The target is a glutaredoxin-like protein of the YruB family. Its binding site combines helix surfaces, a short strand and several loops, and the binder is an antibody Fv.

Target sequence: MTESSVQNQASEISTVKVYSTPVCPYCQMAKDFLKKNNIAYQEIDVSKNEQSFQEMVQRSGQMGVPVLDVKGTIVVGFNRRAIAQLLDIQLDL

Starting binder: VH: EVQLVESGGGLVQPGGSLRLSCAASGYTFSDYAIHWVRQAPGKGLEWIGGINPRFGITIFSPKFKGRFTISADTSKNTAYLQMNSLRAEDTAVYYCARELYVSYFDYWGQGTLVTVSS VL: DIQMTQSPSSLSASVGDRVTITCRASSSEIVFDVHWYQQKPGKAPKLLIYSDSYLQSGVPSRFSGSRSGTDFTLTISSLQPEDFATYYCQQAYRYSTFGQGTKVEIK

The two are predicted to dock like this:
């Protein structure tokens, strides 16, 4: 349960994290896909923040981007089908 | 234009140590992780671990943690694999590879052979 | 954690044949990221397919990848002489692991 925002429960339920760098085409594709489907997400830039990079590595075993956390499930890379399945998004609309 | 060149392989006795180098060129070294993968004669590929040169953060296959260490020197654009307490089953060609995006390796070196034998 | 069991270990086929190679993950959990590599004798591996089904730049369209549950498939729709090689799958959800390889020999 989160506080201080008007949409605490919606924020927490729909929380998606995207570990990214500024110059990552597949990271941008992942963010665009989430935006198109009205999915709120937190972008975490790992290019110059060692703590965020360490977090990504600990959770995914990956040192490259993108890595997504979709409701606690780690998705390595922009796997559009896997992301859609986890979020109950109907593809090809 | 991206090149990775391994060196430092050779013949070593059991119990010995060896340090392999992976010299990188043609790209910004600190921006990409470098991984080590080995292949015993006639066998498949086996991932050892990797390093992010910017932060010096490493990851390892559980199999190799403790005997092998990975480091990098950004001033020389070079990653290293330090292998200790070598055994006959460590005989392999050792490759370094660059991780492009998540988890896949887009450029590989030519490999360097390590032979552990009496 | 996750083992990738690759089959067959070897096969022989003729130029023009359809070739199918399968990797099976040891877990029924979602495996999000499987890559395929080609390795010719005496050479380093070369990336063919990333994230199950995306073709790496410069890879001929006769190569394709797909998944069904924990089964991941590399298909060569019409085998060519230059496709003689060993093929490896790779998963990297946690620690990177490779399948054991499939050697493709041309009859």
């Amino acid at each position: 349960m989160t506080e201080s925002s008007v949409q605490n429960q919606a924020s927490e339920i729909s929380t998606v994290k995207v570990y990214s760098t500024p110059v990552c085409p597949y990271c941008q594709m992942a963010k665009d896909f989430l935006k198109k489907n009205n999915i709120a997400y937190q972008e975490i830039d790992v290019s110059k923040n060692e703590q965020s990079f360490q977090e990504m590595v600990q959770r995914s075993g990956q040192m490259g981007v993108p890595v997504l956390d979709v409701k606690g499930t780690i998705v390595v890379g922009f796997n559009r089908r896997a992301i859609a399945q986890l979020l109950d998004i109907q593809l090809d609309l | 234009e991206v090149q990775l060149v391994e060196s430092g392989g050779g013949l070593v006795q059991p119990g010995g140590s060896l340090r392999l180098s992976c010299a990188a060129s043609g790209y910004t070294f600190s921006d990409y992780a470098i991984h080590w993968v080995r292949q015993a004669p006639g066998k498949g590929l086996e991932w050892i671990g990797g390093i992010n040169p910017r932060f010096g953060i490493t990851i390892f296959s559980p199999k190799f943690k403790g005997r092998f260490t990975i480091s990098a020197d950004t001033s020389k654009n070079t990653a290293y694999l330090q292998m200790n307490s070598l055994r006959a089953e460590d005989t392999a060609v050792y490759y370094c590879a660059r991780e492009l995006y998540v988890s896949y390796f887009d450029y590989w070196g030519q490999g360097t052979l390590v032979t552990v034998s009496s | 954690d996750i083992q990738m069991t690759q089959s067959p270990s070897s096969l022989s086929a003729s130029v023009g044949d359809r070739v199918t190679i399968t990797c099976r993950a040891s877990s029924s959990e979602i495996v999000f990221d499987v890559h395929w590599y080609q390795q010719k004798p005496g050479k380093a591996p070369k990336l063919l397919i990333y994230s199950d089904s995306y073709l790496q730049s410069g890879v001929p369209s006769r190569f394709s990848g797909s998944r069904s549950g924990t089964d991941f498939t590399l298909t060569i729709s019409s085998l060519q002489p230059e496709d003689f090689a060993t093929y490896y799958c790779q998963q990297a959800y946690r620690y990177s692991t490779f399948g054991q390889g499939t050697k493709v020999e041309i009859k």

Binder residues carry H: (heavy chain) or L: (light chain), target residues have no prefix, and numbering is sequential along each chain. All structures and outcomes here come from computation, not from experiment. The starting binder is the first running best.

## Mutant 1

H:Asn52 rests against Phe53, while H:Ser103 grazes Gln62 and Val76. Is predicted binding gained or reduced with H:N52D and H:S103D?

Result: Reduced. H:Asp52 still meets Phe53, and H:Asp103 grazes Gln62 and Gly64, but H:Phe55 loses Lys48. Two charges without evident partners may be costly. Neither mutation is kept.

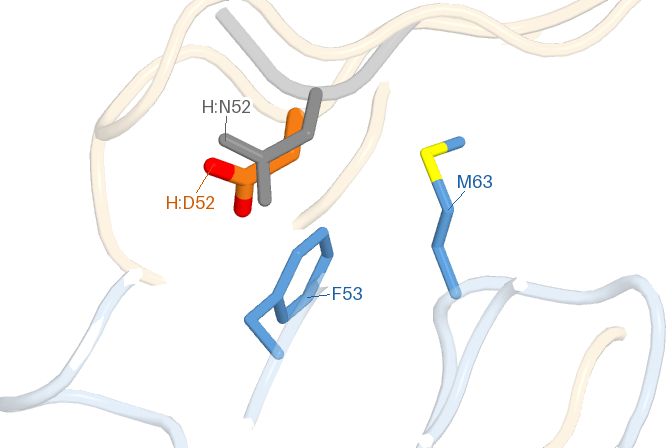
H:N52D beside Phe53 and Met63, with the old side chain gray, the new one orange and target residues blue. Only one of the repeated predictions is pictured each time, with dashes for its possible hydrogen bonds; some don't hold up in repeat predictions, and the text doesn't count them.

## Mutant 2

L:Tyr54 makes no lasting target contact. After L:Y54E, is the binder predicted to attach better than before?

Result: No, about as before. Glutamate also finds no steady partner, which probably explains the indifference. Tyrosine stays.

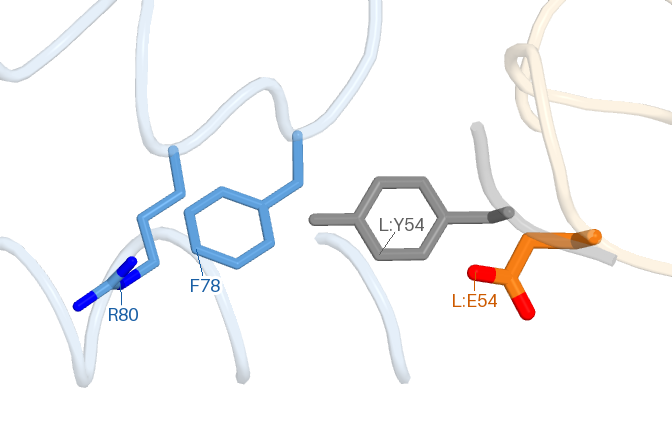
L:Y54E, shown with Phe78 and Arg80.

## Mutant 3

H:Ile51 brushes Met63, L:Phe32 lies against Ile74 and Val75, and L:Tyr54 has no steady partner. True or false: with H:I51L, L:F32R and L:Y54L, the binder is no longer predicted to bind as well as the running best.

Result: True, it is predicted to bind less well. H:Leu51 and L:Leu54 only brush Met63 and Pro25, respectively. L:Arg32 leaves the strand and just reaches Tyr26. Lost hydrophobic packing is a plausible cause, though not isolated. All three are dropped.

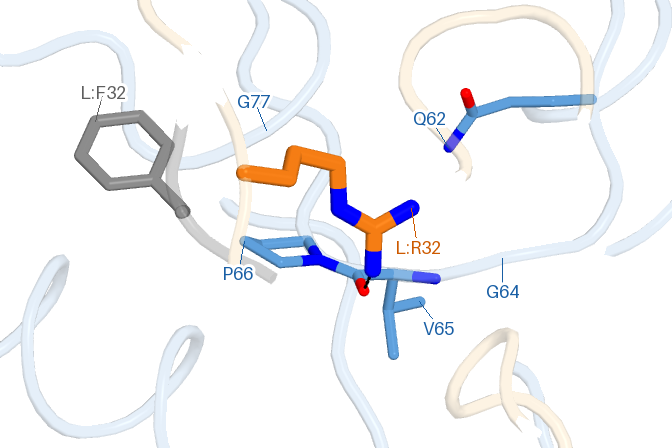
L:F32R, with the old binder laid onto the new pose, and Gln62, Gly64, Val65, Pro66 and Gly77.

## Mutant 4

H:Ile51 brushes Met63, H:Phe55 covers Lys48, Asn49, Glu50 and Phe53, and framework residue L:Tyr50 packs and hydrogen-bonds with Tyr26. Is the H:I51V, H:F55L, L:Y50K mutant predicted to be a stronger or weaker binder than the running best?

Result: Weaker. H:Val51 still brushes Met63, H:Leu55 keeps only Glu50 and Phe53, L:Lys50 loses Tyr26, and the pose shifts. Removing either aromatic ring could be responsible. The mutant is set aside.

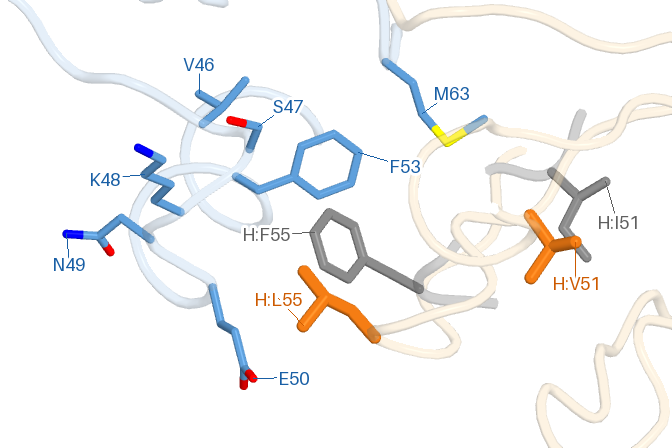
H:F55L and H:I51V with Val46 through Glu50, Phe53 and Met63.

## Mutant 5

L:Tyr93, in CDR-L3, leans on Ile74. Is predicted binding gained or reduced with L:Y93G?

Result: Gained. The glycine backbone hydrogen-bonds to Gln62, and L:Ile30 now meets Ser60, Ile74 and Val76. Removing the bulky ring probably lets the light-chain loops settle closer. This becomes the running best.

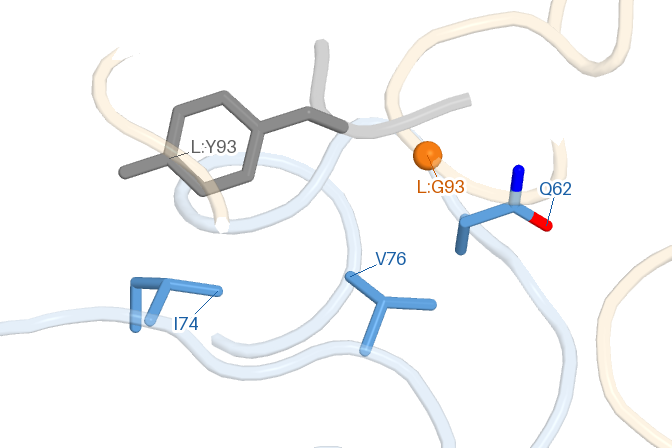
L:Y93G with Gln62, Ile74 and Val76.

## Mutant 6

H:Val102 nestles among Gln62, Gly64, Val65 and Val76, sharing a backbone hydrogen bond with Val65, while L:Gly93 bonds to Gln62. After H:V102D and L:G93Y, is the binder expected to attach better?

Result: No, less well. H:Asp102 retains only the backbone bond. L:Tyr93 takes over Ser60, Ile74 and Val76 from L:Ile30 and loses the Gln62 bond. This undoes the previous mutation, and a charge on a largely nonpolar patch may add to the cost. Neither is kept.

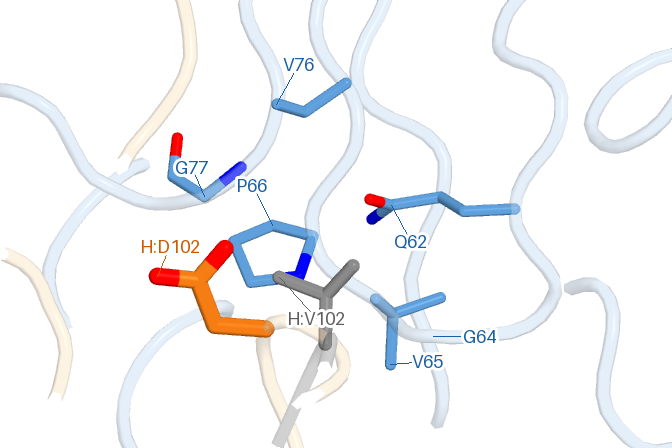
H:V102D with Gln62, Gly64, Val65, Pro66, Val76 and Gly77.

## Mutant 7

H:Ile59 contacts Met63, and L:Gly93 bonds to Gln62. True or false: with H:I59M and L:G93L, predicted binding falls short of the running best.

Result: True, by a large margin. H:Met59 spreads over Val57, Gly61, Gln62 and Met63, but L:Leu93 trades the Gln62 bond for contact with Val76, and H:Val102 loses Gln62 and Gly64. Leucine may crowd the interface, although methionine's share is unknown. Both are discarded.

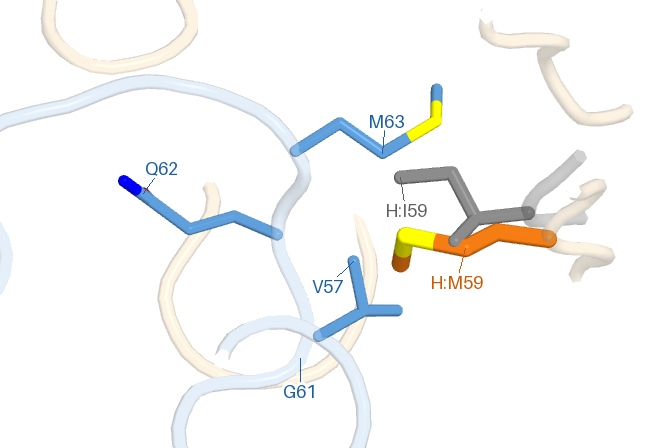
H:I59M with Val57, Gly61, Gln62 and Met63.

## Mutant 8

L:Ile30 touches Ser60, Ile74 and Val76. L:Val31 sits against Val75 and forms backbone hydrogen bonds with Ile74 and Val76. Is the L:I30V, L:V31R mutant a stronger or weaker predicted binder than the running best?

Result: Neither, about on par. L:Val30 merely skims Asn79, while L:Arg31 contacts Thr73 and Val75 and keeps the Val76 bond. The surviving backbone pairing may cushion the losses. The running best stands.

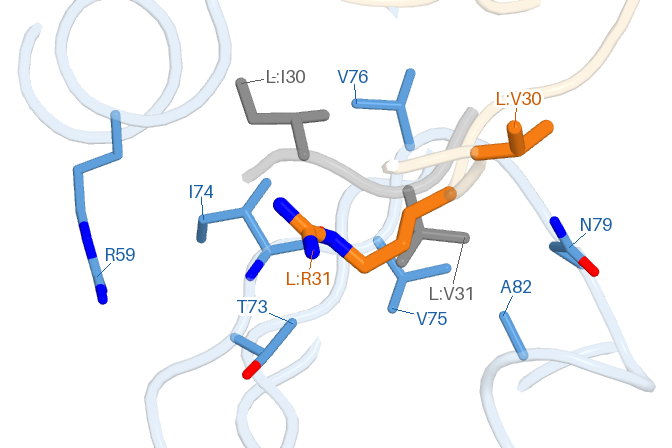
L:V31R and L:I30V with Arg59, Thr73 through Val76, Asn79 and Ala82.

## Mutant 9

H:Ile51 brushes Met63, H:Ile59 presses against it, and H:Tyr101 lies on Tyr26. Is computed binding gained or reduced with H:I51V, H:I59L and H:Y101D?

Result: Neither; it is essentially unchanged. H:Val51 still brushes Met63, H:Leu59 adds Gly61, and H:Asp101 meets Cys24. H:Val102 gains Tyr26 but loses packing with Gln62, Gly64 and Val65, while H:Glu99 bonds to Gly64. Gains and losses may cancel. Nothing is carried forward.

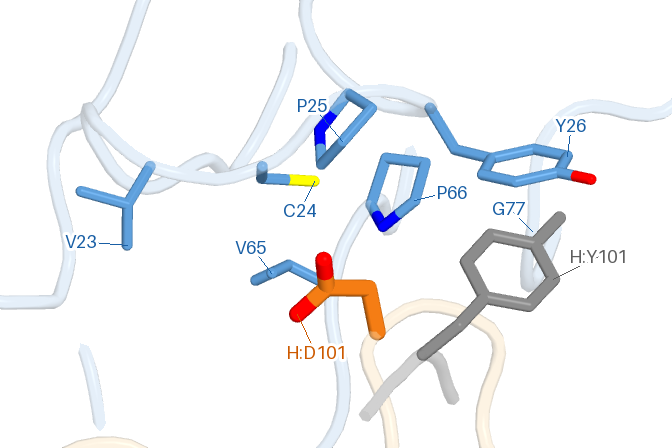
H:Y101D with Val23 through Tyr26, Val65, Pro66 and Gly77.

## Mutant 10

L:Ile30 touches Ser60, Ile74 and Val76, and L:Gly93 bonds to Gln62. After L:I30P and L:G93L, is the binder predicted to attach better?

Result: No, far less well. L:Pro30 has no stable contact, L:Leu93 only skims those three residues, and L:Val31 loses its backbone bond to Ile74. Proline may distort CDR-L1, and this second large drop with L:Leu93 again suggests crowding. Neither is kept.

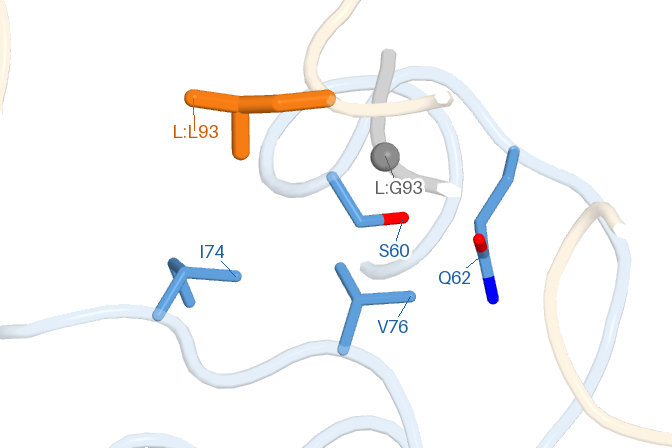
L:G93L with Ser60, Gln62, Ile74 and Val76.

## Mutant 11

L:Tyr95 lightly touches Gly61 and Gln62. True or false: with L:Y95H, the binder is no longer expected to bind as well as the running best.

Result: False; it is expected to bind about as well. Histidine makes the same faint contacts, so neither ring seems to contribute much. The mutation is not retained.

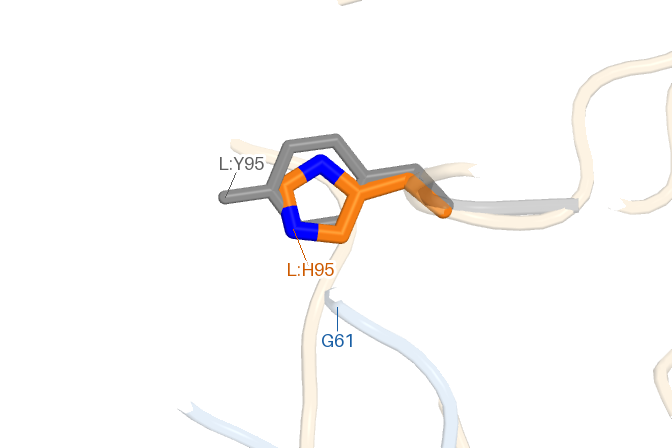
L:Y95H beside Gly61.

## Mutant 12

L:Arg94 hydrogen-bonds to the backbone of Arg59. Is the L:R94K mutant modelled as a stronger or weaker binder than the running best?

Result: Neither, about on par. Lysine loses that bond and only grazes Ser60 and Gly61, suggesting the bond is worth little. Arginine stays.

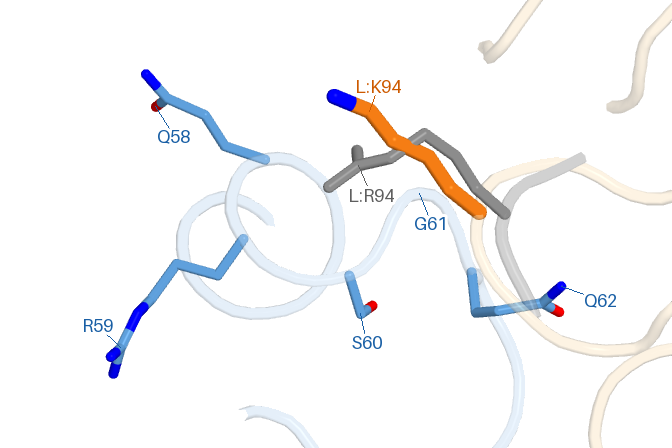
L:R94K with Gln58 through Gln62.

## Mutant 13

H:Phe55, in CDR-H2, covers Lys48, Asn49, Glu50 and Phe53. Is predicted binding gained or reduced with H:F55D?

Result: Greatly reduced. No reliable pose emerges, so new contacts cannot be described. Aspartate presumably forfeits the aromatic packing and may repel Glu50. Phenylalanine stays.

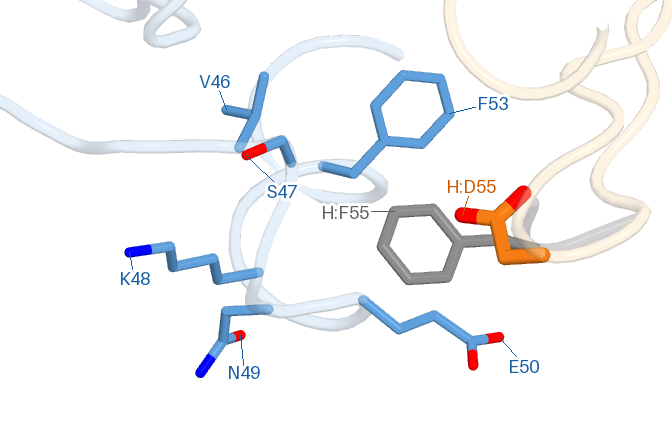
H:F55D, with the mutant laid onto the earlier design's pose, beside Val46 through Glu50 and Phe53.

## Mutant 14

H:Val102 contacts Gln62, Gly64, Val65 and Val76, and L:Asp33 hydrogen-bonds to Asn79. After H:V102M and L:D33P, is the binder predicted to attach better?

Result: Yes. H:Met102 keeps the Val65 backbone bond and reaches Tyr26, Pro66 and Gly77, while L:Pro33 rests on Val76. Nearby, H:Glu99 and H:Tyr101 bond to the backbones of Gly64 and Val23, respectively. Both new side chains plausibly suit this nonpolar surface, but their contributions cannot be separated. This becomes the running best.

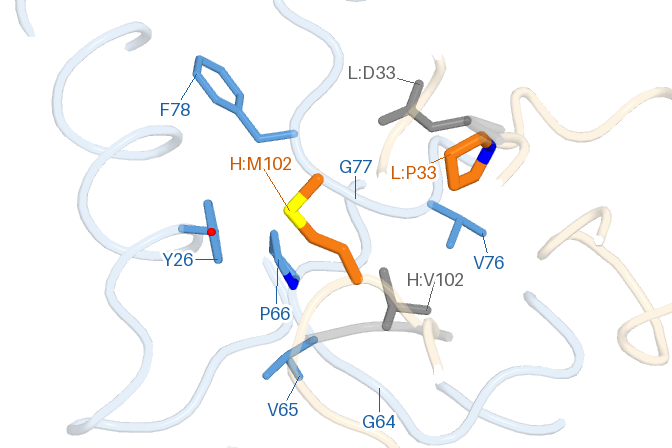
H:V102M and L:D33P with Tyr26, Gly64 through Pro66 and Val76 through Phe78.

## Mutant 15

H:Gly56 has no steady contact, H:Glu99 bonds to the Gly64 backbone, and L:Tyr95 grazes Gly61 and Gln62. True or false: with H:G56N, H:E99L and L:Y95G, predicted binding falls short of the running best.

Result: False; predicted binding improves. H:Asn56 remains unengaged, H:Leu99 lies against Met63, and the L:Gly95 backbone hydrogen-bonds to Gly61 and Gln62. Better enclosure of Met63 and a closer CDR-L3 backbone may both help, though neither is tested alone. All three are kept.

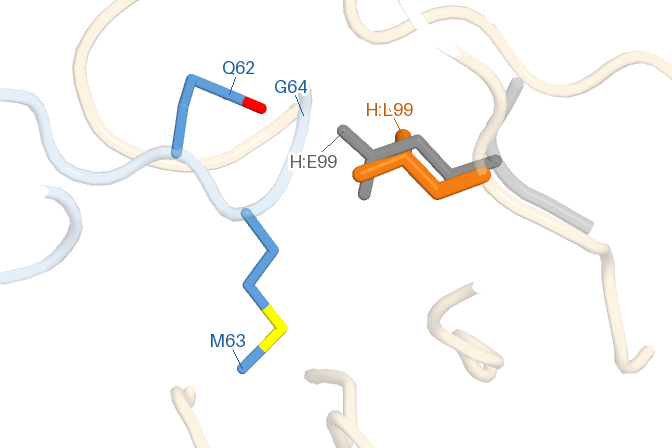
H:E99L with Gln62, Met63 and Gly64.

## What the target wants

Mutant 15 is the overall best, predicted to bind far better than the start. It carries H:G56N, H:E99L, H:V102M, L:D33P, L:Y93G and L:Y95G.

Final binder: VH: EVQLVESGGGLVQPGGSLRLSCAASGYTFSDYAIHWVRQAPGKGLEWIGGINPRFNITIFSPKFKGRFTISADTSKNTAYLQMNSLRAEDTAVYYCARLLYMSYFDYWGQGTLVTVSS VL: DIQMTQSPSSLSASVGDRVTITCRASSSEIVFPVHWYQQKPGKAPKLLIYSDSYLQSGVPSRFSGSRSGTDFTLTISSLQPEDFATYYCQQAGRGSTFGQGTKVEIK

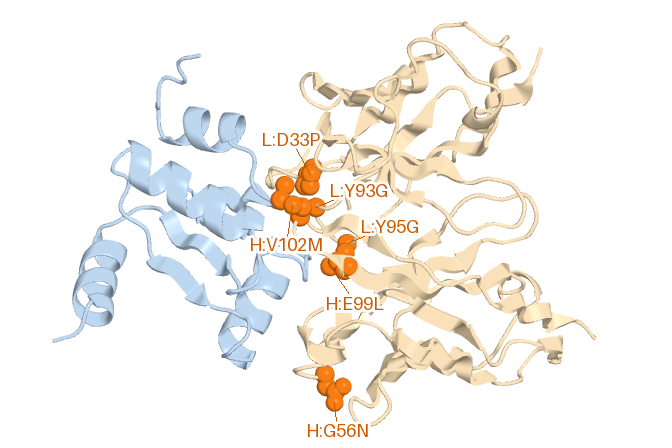
The final complex, with the target pale blue, the binder pale orange and side chains that differ from the start as orange spheres.

The predictions favor hydrophobic cover in three places. H:Phe55 and H:Ile57 sit over Phe53; H:Ala33, H:Ile59 and H:Leu99 surround Met63; and H:Met102, H:Tyr101 and L:Tyr50 gather around Tyr26. Along the strand, L:Val31 supplies backbone pairing and L:Pro33 nonpolar packing.

At Gly61 and Gln62, they favor backbone hydrogen bonds from glycines at L:93 and L:95, though only L:Gly93 shows its benefit in isolation. Positions L:54 and L:94 tolerate the single mutations tried.

They disfavor aspartate at H:55 and bulk at L:93. Less certainly, because those mutations come in groups, they also disfavor charges at H:52, H:102 and H:103, or in place of the rings of L:Phe32 and L:Tyr50.